# Shaping an antibody against a MIT domain-containing protein

A glutamate projects from a helix of the MIT domain-containing protein of a Patescibacteria bacterium, and the starting antibody Fv cups it with hydrogen bonds. Hydrophobic side chains and charges of both signs surround it.

The target sequence is: MEIETGKFKKARQLDTILEKADQEKDPKRAIDYYLEAFSFITRNNFELERKDEIKNKIKALQARIELGIPSDKS

The starting design is: VH: QVQLVESGGGVVQPGRSLRLSCAASGFTFSISFMHWVRQAPGKGLEWVAVIFPTGITTSYIESVKGRFTISRDNSKNTLYLQMNSLRVEDTAVYYCALRRNPLTDSISNWGQGTLVTVSS VL: DVVMTQSPLSLAVTLGQPASISCRSTQSLYELPGLTQLNWFQQRPGQSPRRLIYKTSNRSSGVPDRFSGSESGTDFTLKISRVEAEDVGLYYCMQSNYDLGTFGQGTKVEIK

Predicted structure:
């Protein structure tokens, strides 16, 4: 017996956004995806505990841009 | 060169629907924030909706929530606004607008607009 | 909700004289400080808006240096050092973050 809930769909949507953010090599583009994830969490009142983690990723990327450091060498 | 070309405006009766399109070129559409902004005749600018790069996350002003749907097709470089249950107060020129980079820009480019007139 | 209040709403200026438009934000509600942006747009009669100033004081490409922007706290100012006939039109401030933005009411600039 399977019952799909809105919470289950939101979890998959958030994971999709975060996977794009985590895999993005350009730090400016990575920030855009993390901003999307932040907005998604806020607007859906869902997994709010992850907001601080996302804020920290954005701050780290902003610092790398200001120093001229590429996001990834791989 | 960035180009944004809106289409789909027209004259419709209250309660009807319209779908606006914005054809985009000259930039990487799939990673950009896309917006709809409107301007009623003789009035100021009003932000209507935003869609994030993936198309999953959207936001709307309160007066259009539940009636308007912003969407994008990244394979066609096209932005859409589905407008249902149109009201006379939705009468406006609708602009497609681009935001490229959250660190350096807000809305950097505007289309020429498409007129939507809602009247009986 | 952030409200942007412009003053004056209408401004008549003699050619060659300076003009100043103010925009005030009621509050900063962004959870990600440093990403709030204040912009100025110009809309000439019968045209779509174009960006003049982004990030408070940066001129967009092709904008003459007679346009400048500044801030003090939640107060933002657009200045035109010497108004020319082509400067007639509507001027809007806009505050935005990564998500939604808000426009001021607009300021109509005319030549008297």
């Amino acid at each position: 017996m399977e019952i799909e809930t809105g919470k289950f769909k939101k979890a998959r949507q958030l994971d999709t956004i975060l996977e794009k953010a985590d895999q993005e090599k350009d730090p400016k583009r990575a920030i855009d995806y993390y901003l999307e994830a932040f907005s998604f969490i806020t607007r859906n009142n869902f997994e709010l505990e992850r907001k601080d983690e996302i804020k920290n990723k954005i701050k780290a990327l902003q610092a790398r841009i200001e120093l001229g450091i590429p996001s990834d060498k791989s | 060169q960035v180009q944004l070309v809106e289409s789909g405006g027209g004259v419709v009766q209250p309660g009807r629907s319209l779908r606006l399109s914005c054809a985009a070129s000259g930039f990487t559409f799939s990673i950009s924030f896309m917006h709809w902004v409107r301007q009623a005749p003789g009035k100021g600018l009003e932000w209507v909706a935003v869609i994030f790069p993936t198309g999953i996350t959207t936001s709307y002003i309160e007066s259009v929530k539940g009636r308007f749907t912003i969407s994008r097709d990244n394979s066609k470089n096209t932005l859409y606004l589905q407008m249902n249950s149109l009201r006379v107060e939705d009468t406006a020129v609708y602009y497609c607008a681009l935001r490229r980079n959250p660190l350096t820009d807000s809305i950097s480019n505007w289309g020429q607009g498409t007129l939507v007139t809602v009247s009986s | 909700d952030v409200v942007m209040t412009q003053s004056p709403l209408s401004l008549a200026v003699t050619l060659g004289q300076p003009a100043s438009i103010s925009c005030r934000s009621t509050q900063s509600l962004y959870e990600l400080p440093g990403l709030t942006q204040l912009n100025w747009f110009q809309q000439r009669p019968g045209q779509s808006p174009r960006r003049l100033i982004y990030k408070t004081s940066n001129r967009s490409s092709g904008v003459p240096d007679r346009f400048s922007g500044s801030e003090s706290g939640t107060d933002f100012t657009l200045k035109i050092s010497r108004v020319e006939a082509e400067d007639v039109g509507l001027y809007y401030c806009m505050q935005s973050n990564y998500d939604l933005g808000t426009f001021g009411q607009g300021t109509k600039v005319e030549i008297k």

All structures and effects on binding here are a prediction model's presumably sensible estimates, not measurements. Antibody residues are marked heavy or light and numbered sequentially along each chain; the others belong to the target. Each variant is built on and compared with the reference, the best design so far.

## 1. Heavy 52 and 103, light 99

What follows from histidine in place of heavy Phe52, with glycine in place of both heavy Leu103 and light Asp99?

Predicted affinity falls, and no reliable pose emerges. Heavy Phe52 lay against Glu36 and Ser39, heavy Leu103 against Ile31 and Ile65, and light Asp99 bonded to Ser39 and Arg43. Any of these changes could be responsible.

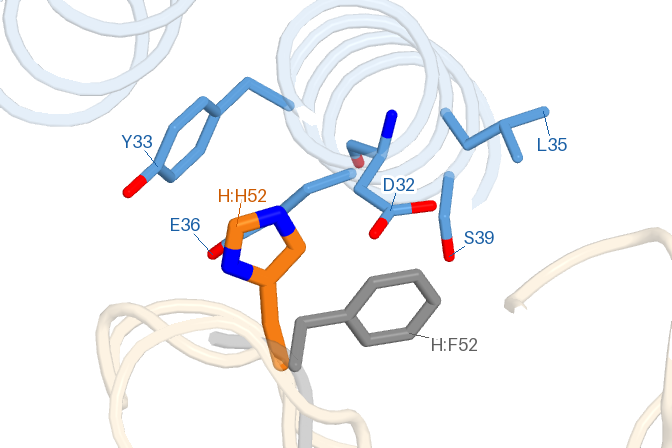
Histidine (orange) in place of heavy Phe52 (gray), overlaid on the reference pose, with target residues including Glu36 and Ser39 in blue. These views use one predicted model apiece and draw its polar contacts as dashes; the description keeps to bonds found in a majority of the models.

## 2. Heavy 54

How does valine in place of heavy Thr54 fare?

The modelled interface deteriorates. Threonine touched Lys20 and Tyr33 and hydrogen-bonded to Glu36 through both side chain and backbone. The new pose is uncertain, but valine is similar in size, which suggests the hydroxyl matters.

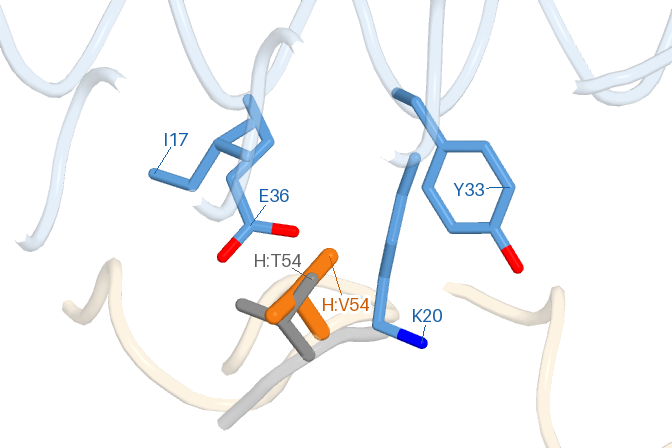
Valine in place of heavy Thr54, near target Lys20, Tyr33 and Glu36.

## 3. Light 31

What does aspartate in place of light Glu31 do?

It is expected to reduce affinity. Glutamate rested on Phe38 and formed a salt bridge with Lys51. Aspartate keeps the charge on a shorter chain, and without a dependable pose the decline remains unexplained.

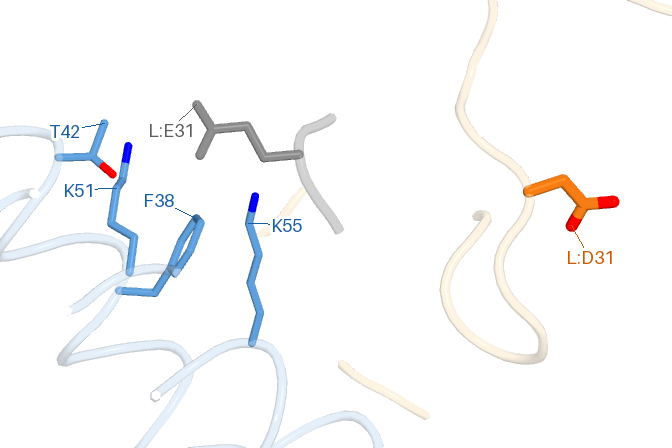
Aspartate in place of light Glu31, overlaid on the reference pose near target Phe38 and Lys51.

## 4. Heavy 53 and 101, light 99

What about histidine in place of heavy Pro53, aspartate in place of heavy Asn101 and tyrosine in place of light Asp99?

Predicted affinity falls, and the pose is unresolved. Both heavy residues only grazed the target, whereas light Asp99 paired with Arg43. Losing that charge is a plausible cause, though not an isolated one.

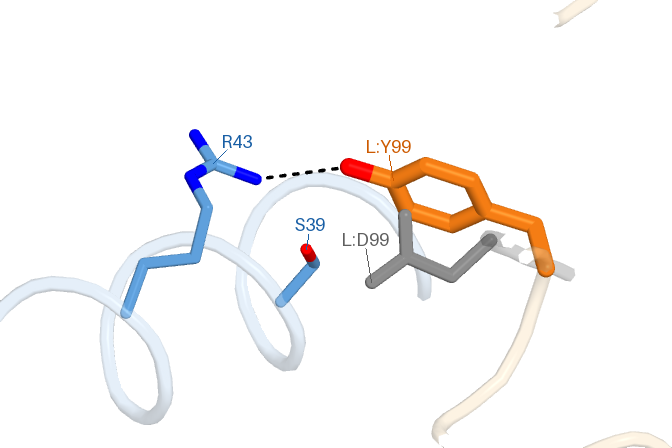
Tyrosine in place of light Asp99, near target Ser39 and Arg43.

## 5. Light 31

How does glycine in place of light Glu31 compare?

Predicted affinity holds about level, and the starting design remains the reference. Glycine keeps neither the Phe38 contact nor the Lys51 salt bridge. Both therefore seem dispensable, and shorter reach alone cannot explain the aspartate result.

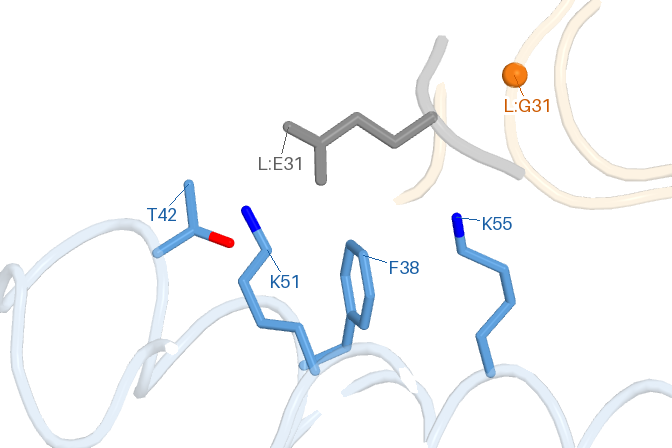
Glycine in place of light Glu31, near target Phe38 and Lys51.

## 6. Heavy 57 and 102, light 32

What comes of tyrosine in place of heavy Thr57, histidine in place of heavy Pro102 and methionine in place of light Leu32?

The modelled interface is about as good, so the reference stays. Tyrosine touches Glu36 without threonine's hydrogen bonds, histidine only brushes target Leu35, and methionine keeps Lys55 but loses Phe38. The pose shifts, bringing heavy Phe33 and Phe52 onto target Leu35, which may compensate.

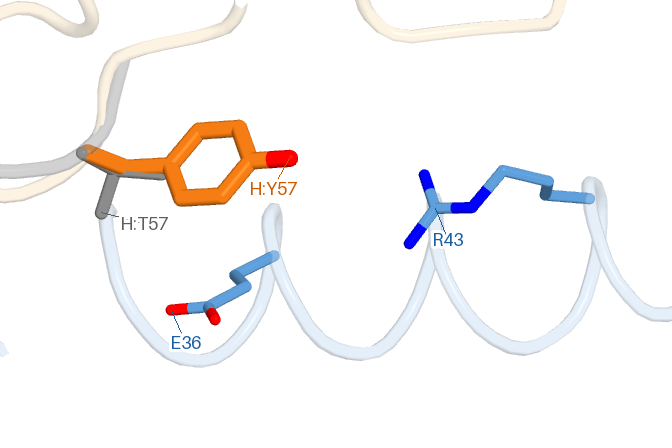
Tyrosine in place of heavy Thr57, near target Glu36 and Arg43, with the reference overlaid on the new pose.

## 7. Heavy 103

What is the effect of tyrosine in place of heavy Leu103?

Predicted affinity rises sharply, making this variant the reference. Tyrosine, in CDR-H3, retains leucine's contacts with target Ile31 and Ile65 and also reaches Gln62. A ring with a polar tip may suit this partly hydrophobic, partly polar patch better than leucine does.

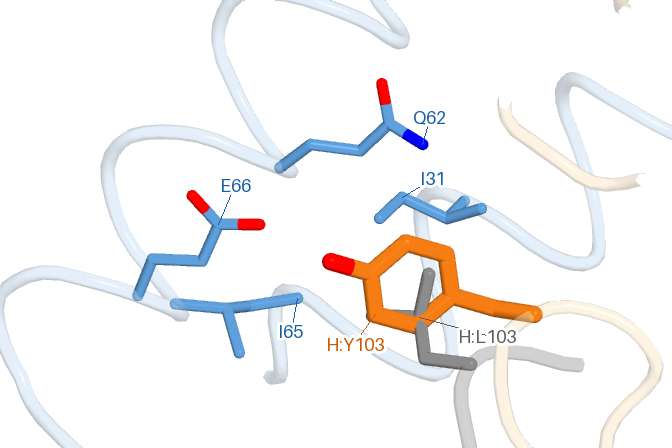
Tyrosine in place of heavy Leu103, near target Ile31, Gln62 and Ile65.

## 8. Heavy 102, light 35 and 99

What happens with lysine in place of heavy Pro102, proline in place of light Leu35 and threonine in place of light Asp99?

The modelled interface deteriorates badly. The first two substitutions strip packing from target Leu35. Threonine forfeits the bonds to Ser39 and Arg43, and heavy Ser59 also releases Arg43. A new backbone hydrogen bond from heavy Thr58 to that arginine apparently cannot compensate.

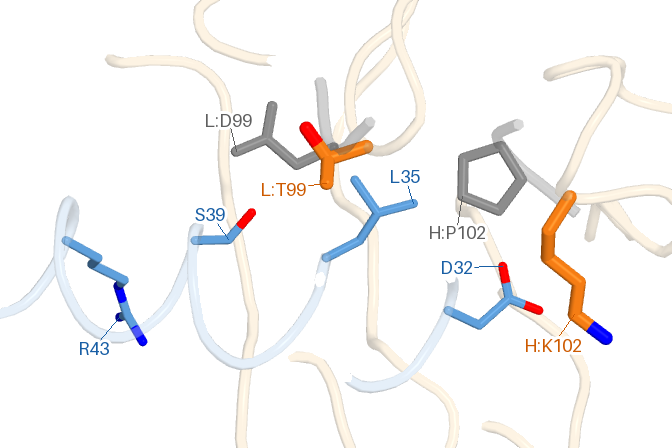
Lysine in place of heavy Pro102 and threonine in place of light Asp99, near target Asp32, Leu35, Ser39 and Arg43.

## 9. Heavy 58 and 59

How do leucine in place of heavy Thr58 and isoleucine in place of heavy Ser59 fare?

Predicted affinity falls steeply, with no trustworthy pose. The threonine only skimmed Arg43, but the serine hydrogen-bonded to it. Two hydrocarbon side chains probably make poor neighbours for this charged group.

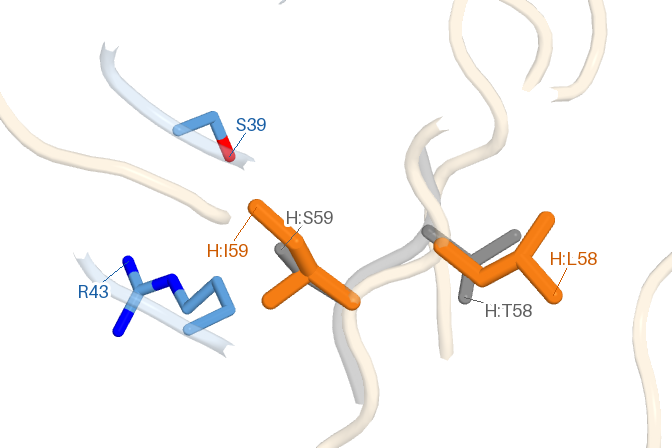
Leucine in place of heavy Thr58 and isoleucine in place of heavy Ser59, overlaid on the reference pose near target Ser39 and Arg43.

## 10. Heavy 59

What does methionine in place of heavy Ser59 do?

It is expected to reduce affinity greatly, and the pose is again uncertain. Changing this position alone is enough. Like isoleucine, methionine adds bulk and removes the hydroxyl that held Arg43; either could explain the loss.

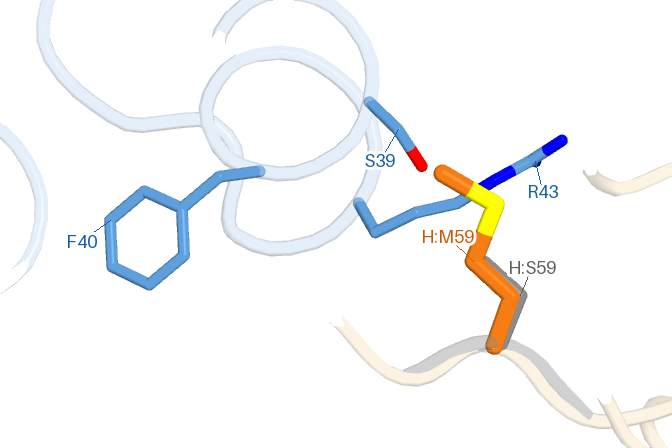
Methionine in place of heavy Ser59, overlaid on the reference pose near target Ser39, Phe40 and Arg43.

## 11. Heavy 31 and 33, light 35

What follows from arginine in place of heavy Ile31, tryptophan in place of heavy Phe33 and serine in place of light Leu35?

The modelled interface deteriorates. Arginine meets the similarly charged Arg29, tryptophan loses most of phenylalanine's contact with Asp32, and serine lets go of target Leu35. Their effects cannot be separated here.

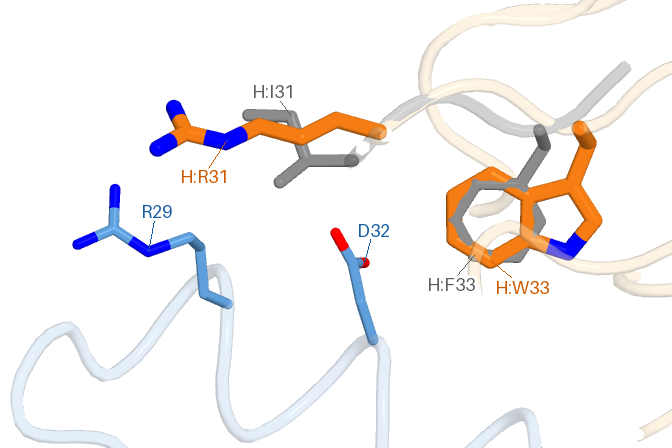
Arginine in place of heavy Ile31 and tryptophan in place of heavy Phe33, near target Arg29 and Asp32.

## 12. Heavy 101, light 32

What about serine in place of heavy Asn101 and phenylalanine in place of light Leu32?

The modelled interface improves, and both substitutions enter the reference. Serine hydrogen-bonds to Asp32, which asparagine scarcely reached. Phenylalanine covers Phe38, Lys55 and Ile58 as leucine did, perhaps more fully, while heavy Tyr103 gains contact with Lys28. Either substitution could supply the benefit.

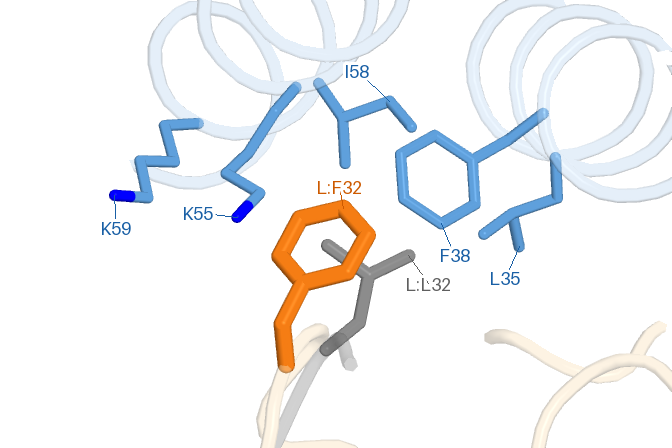
Phenylalanine in place of light Leu32, near target Phe38, Lys55 and Ile58.

## 13. Heavy 57

How does serine in place of heavy Thr57 compare?

Predicted affinity is essentially unchanged, and the reference keeps threonine. Serine still hydrogen-bonds to Glu36 but no longer leans on Ser39 and Phe40, suggesting that threonine's methyl group adds little.

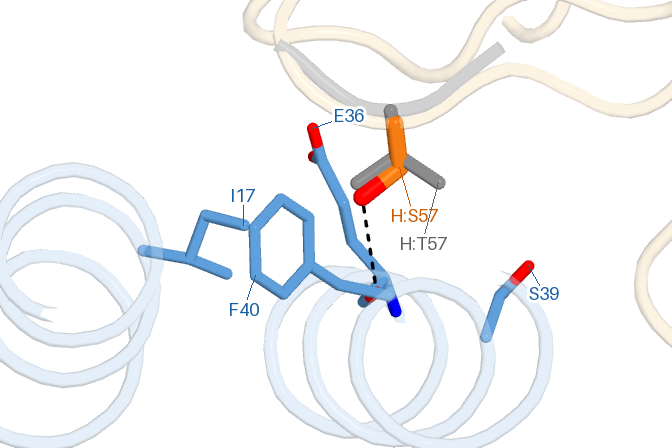
Serine in place of heavy Thr57, near target Glu36, Ser39 and Phe40.

## 14. Heavy 31, 55 and 103

What comes of arginine in place of heavy Ile31, serine in place of heavy Gly55 and valine in place of heavy Tyr103?

The combination is expected to enhance affinity and becomes the reference. The contacts do not explain why: arginine brings like charge beside Arg29, serine grazes Glu36 as glycine did, and valine keeps Lys28 and target Ile31 while losing Gln62 and Ile65. An aromatic ring is evidently optional here.

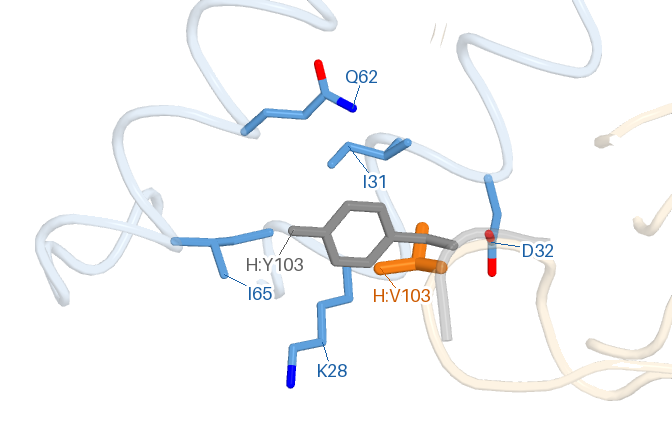
Valine in place of heavy Tyr103, with target Lys28, Ile31, Gln62 and Ile65.

## 15. Heavy 52 and 59, light 100

What happens with valine in place of heavy Phe52, alanine in place of heavy Ser59 and phenylalanine in place of light Leu100?

Predicted affinity falls sharply, leaving no convincing pose. Light Leu100 hardly met Arg43, so likelier causes are removing the ring over Glu36 and Ser39 or the hydroxyl bonded to Arg43.

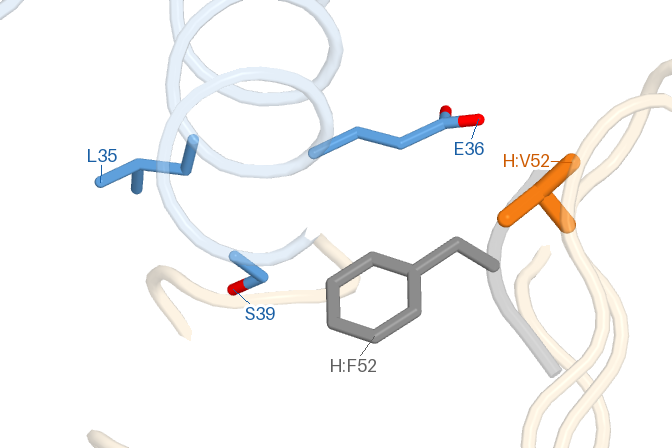
Valine in place of heavy Phe52, near target Leu35, Glu36 and Ser39.

## 16. Heavy 55, light 100

How do isoleucine in place of heavy Ser55 and glutamate in place of light Leu100 fare?

The modelled interface deteriorates. Glutamate gains a salt bridge with Arg43, but isoleucine finds no lasting contact and heavy Thr54 loses its backbone hydrogen bond to Glu36. A branched side chain may distort CDR-H2 enough to outweigh the new charge pair.

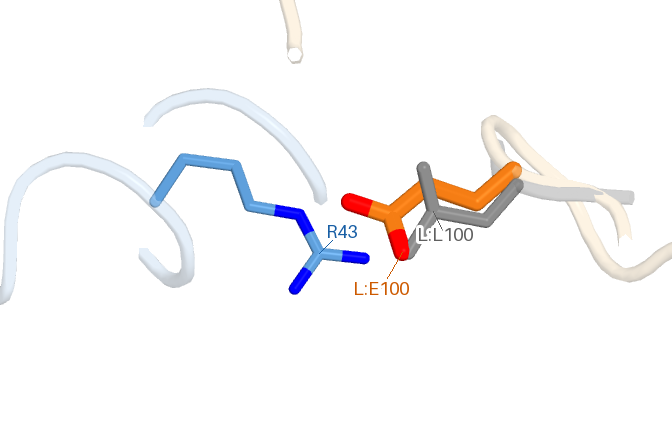
Glutamate in place of light Leu100, beside target Arg43.

## 17. Heavy 101, light 33 and 99

What results from lysine in place of heavy Ser101, leucine in place of light Pro33 and threonine in place of light Asp99?

Together they are expected to reduce affinity. Lysine drops the hydrogen bond to Asp32, and threonine loses the bonds to Ser39 and Arg43. Leucine trades target Leu35 for Lys55, Ile58 and Lys59. Heavy Arg99 gains a salt bridge with Asp32, apparently too little in return.

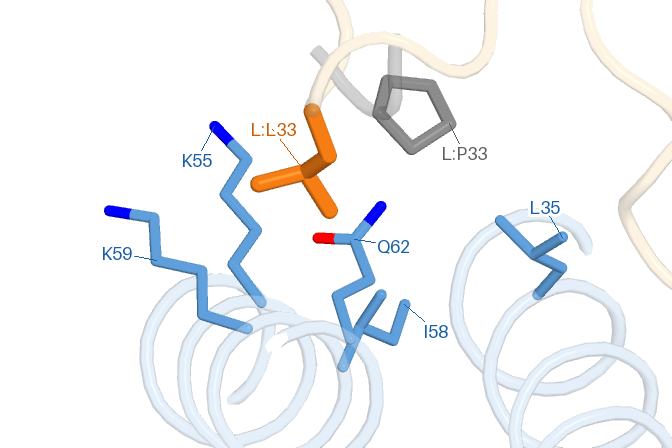
Leucine in place of light Pro33, with target Leu35, Lys55, Ile58 and Lys59.

## 18. Heavy 33, 52 and 55

What about tryptophan in place of heavy Phe33, tyrosine in place of heavy Phe52 and threonine in place of heavy Ser55?

The modelled interface deteriorates severely. Both rings keep their partners, and tyrosine adds a hydrogen bond to Ser39, yet heavy Thr54 again loses its backbone bond to Glu36. Threonine, like isoleucine, branches next to the backbone and may strain the loop, although the larger rings could also contribute.

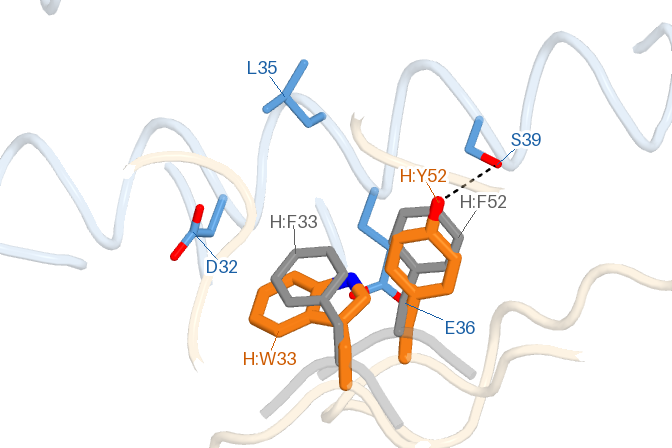
Tyrosine in place of heavy Phe52 and tryptophan in place of heavy Phe33, near target Asp32, Glu36 and Ser39.

## What the predictions favor

Variant 14 is the best overall, with predicted affinity far above the start. It carries heavy Arg31, Ser55, Ser101 and Val103 and light Phe32, and its interface is modelled with confidence.

Its sequence is: VH: QVQLVESGGGVVQPGRSLRLSCAASGFTFSRSFMHWVRQAPGKGLEWVAVIFPTSITTSYIESVKGRFTISRDNSKNTLYLQMNSLRVEDTAVYYCALRRSPVTDSISNWGQGTLVTVSS VL: DVVMTQSPLSLAVTLGQPASISCRSTQSLYEFPGLTQLNWFQQRPGQSPRRLIYKTSNRSSGVPDRFSGSESGTDFTLKISRVEAEDVGLYYCMQSNYDLGTFGQGTKVEIK

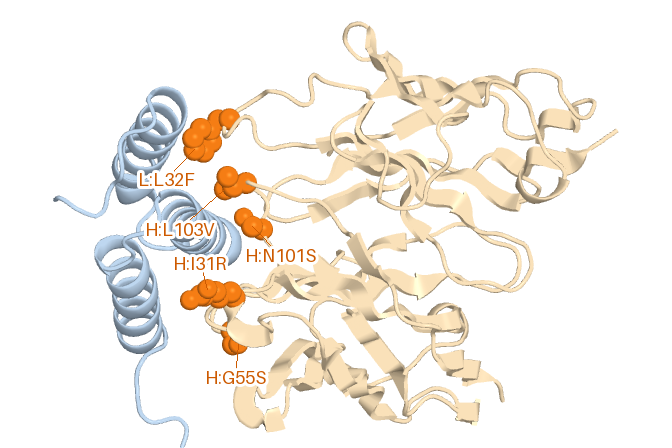
The final complex, with the target pale blue, the antibody pale orange and side chains that differ from the start as orange spheres.

The predictions favor small hydroxyl side chains facing the target's charges: heavy Thr54 and either threonine or serine at heavy 57 for Glu36, heavy Ser59 for Arg43, and possibly heavy Ser101 for Asp32. Light Asp99 appears to complete the hold on Ser39 and Arg43, though it is never changed alone.

Around these bonds, the favored design places heavy Phe33 and Phe52 along the helix, light Phe32 and Tyr98 on Phe38, and heavy Pro102 and light Pro33 and Leu35 on target Leu35. Heavy 103 covers target Ile31, with tyrosine preferred to leucine and valine workable in combination.

The predictions discourage hydrophobic replacements at heavy 54 and 59 and, less certainly, branching at heavy 55, tryptophan at heavy 33 and replacing heavy Phe52. They favor preserving the hydrogen bonds around Glu36 over adding a polar contact elsewhere.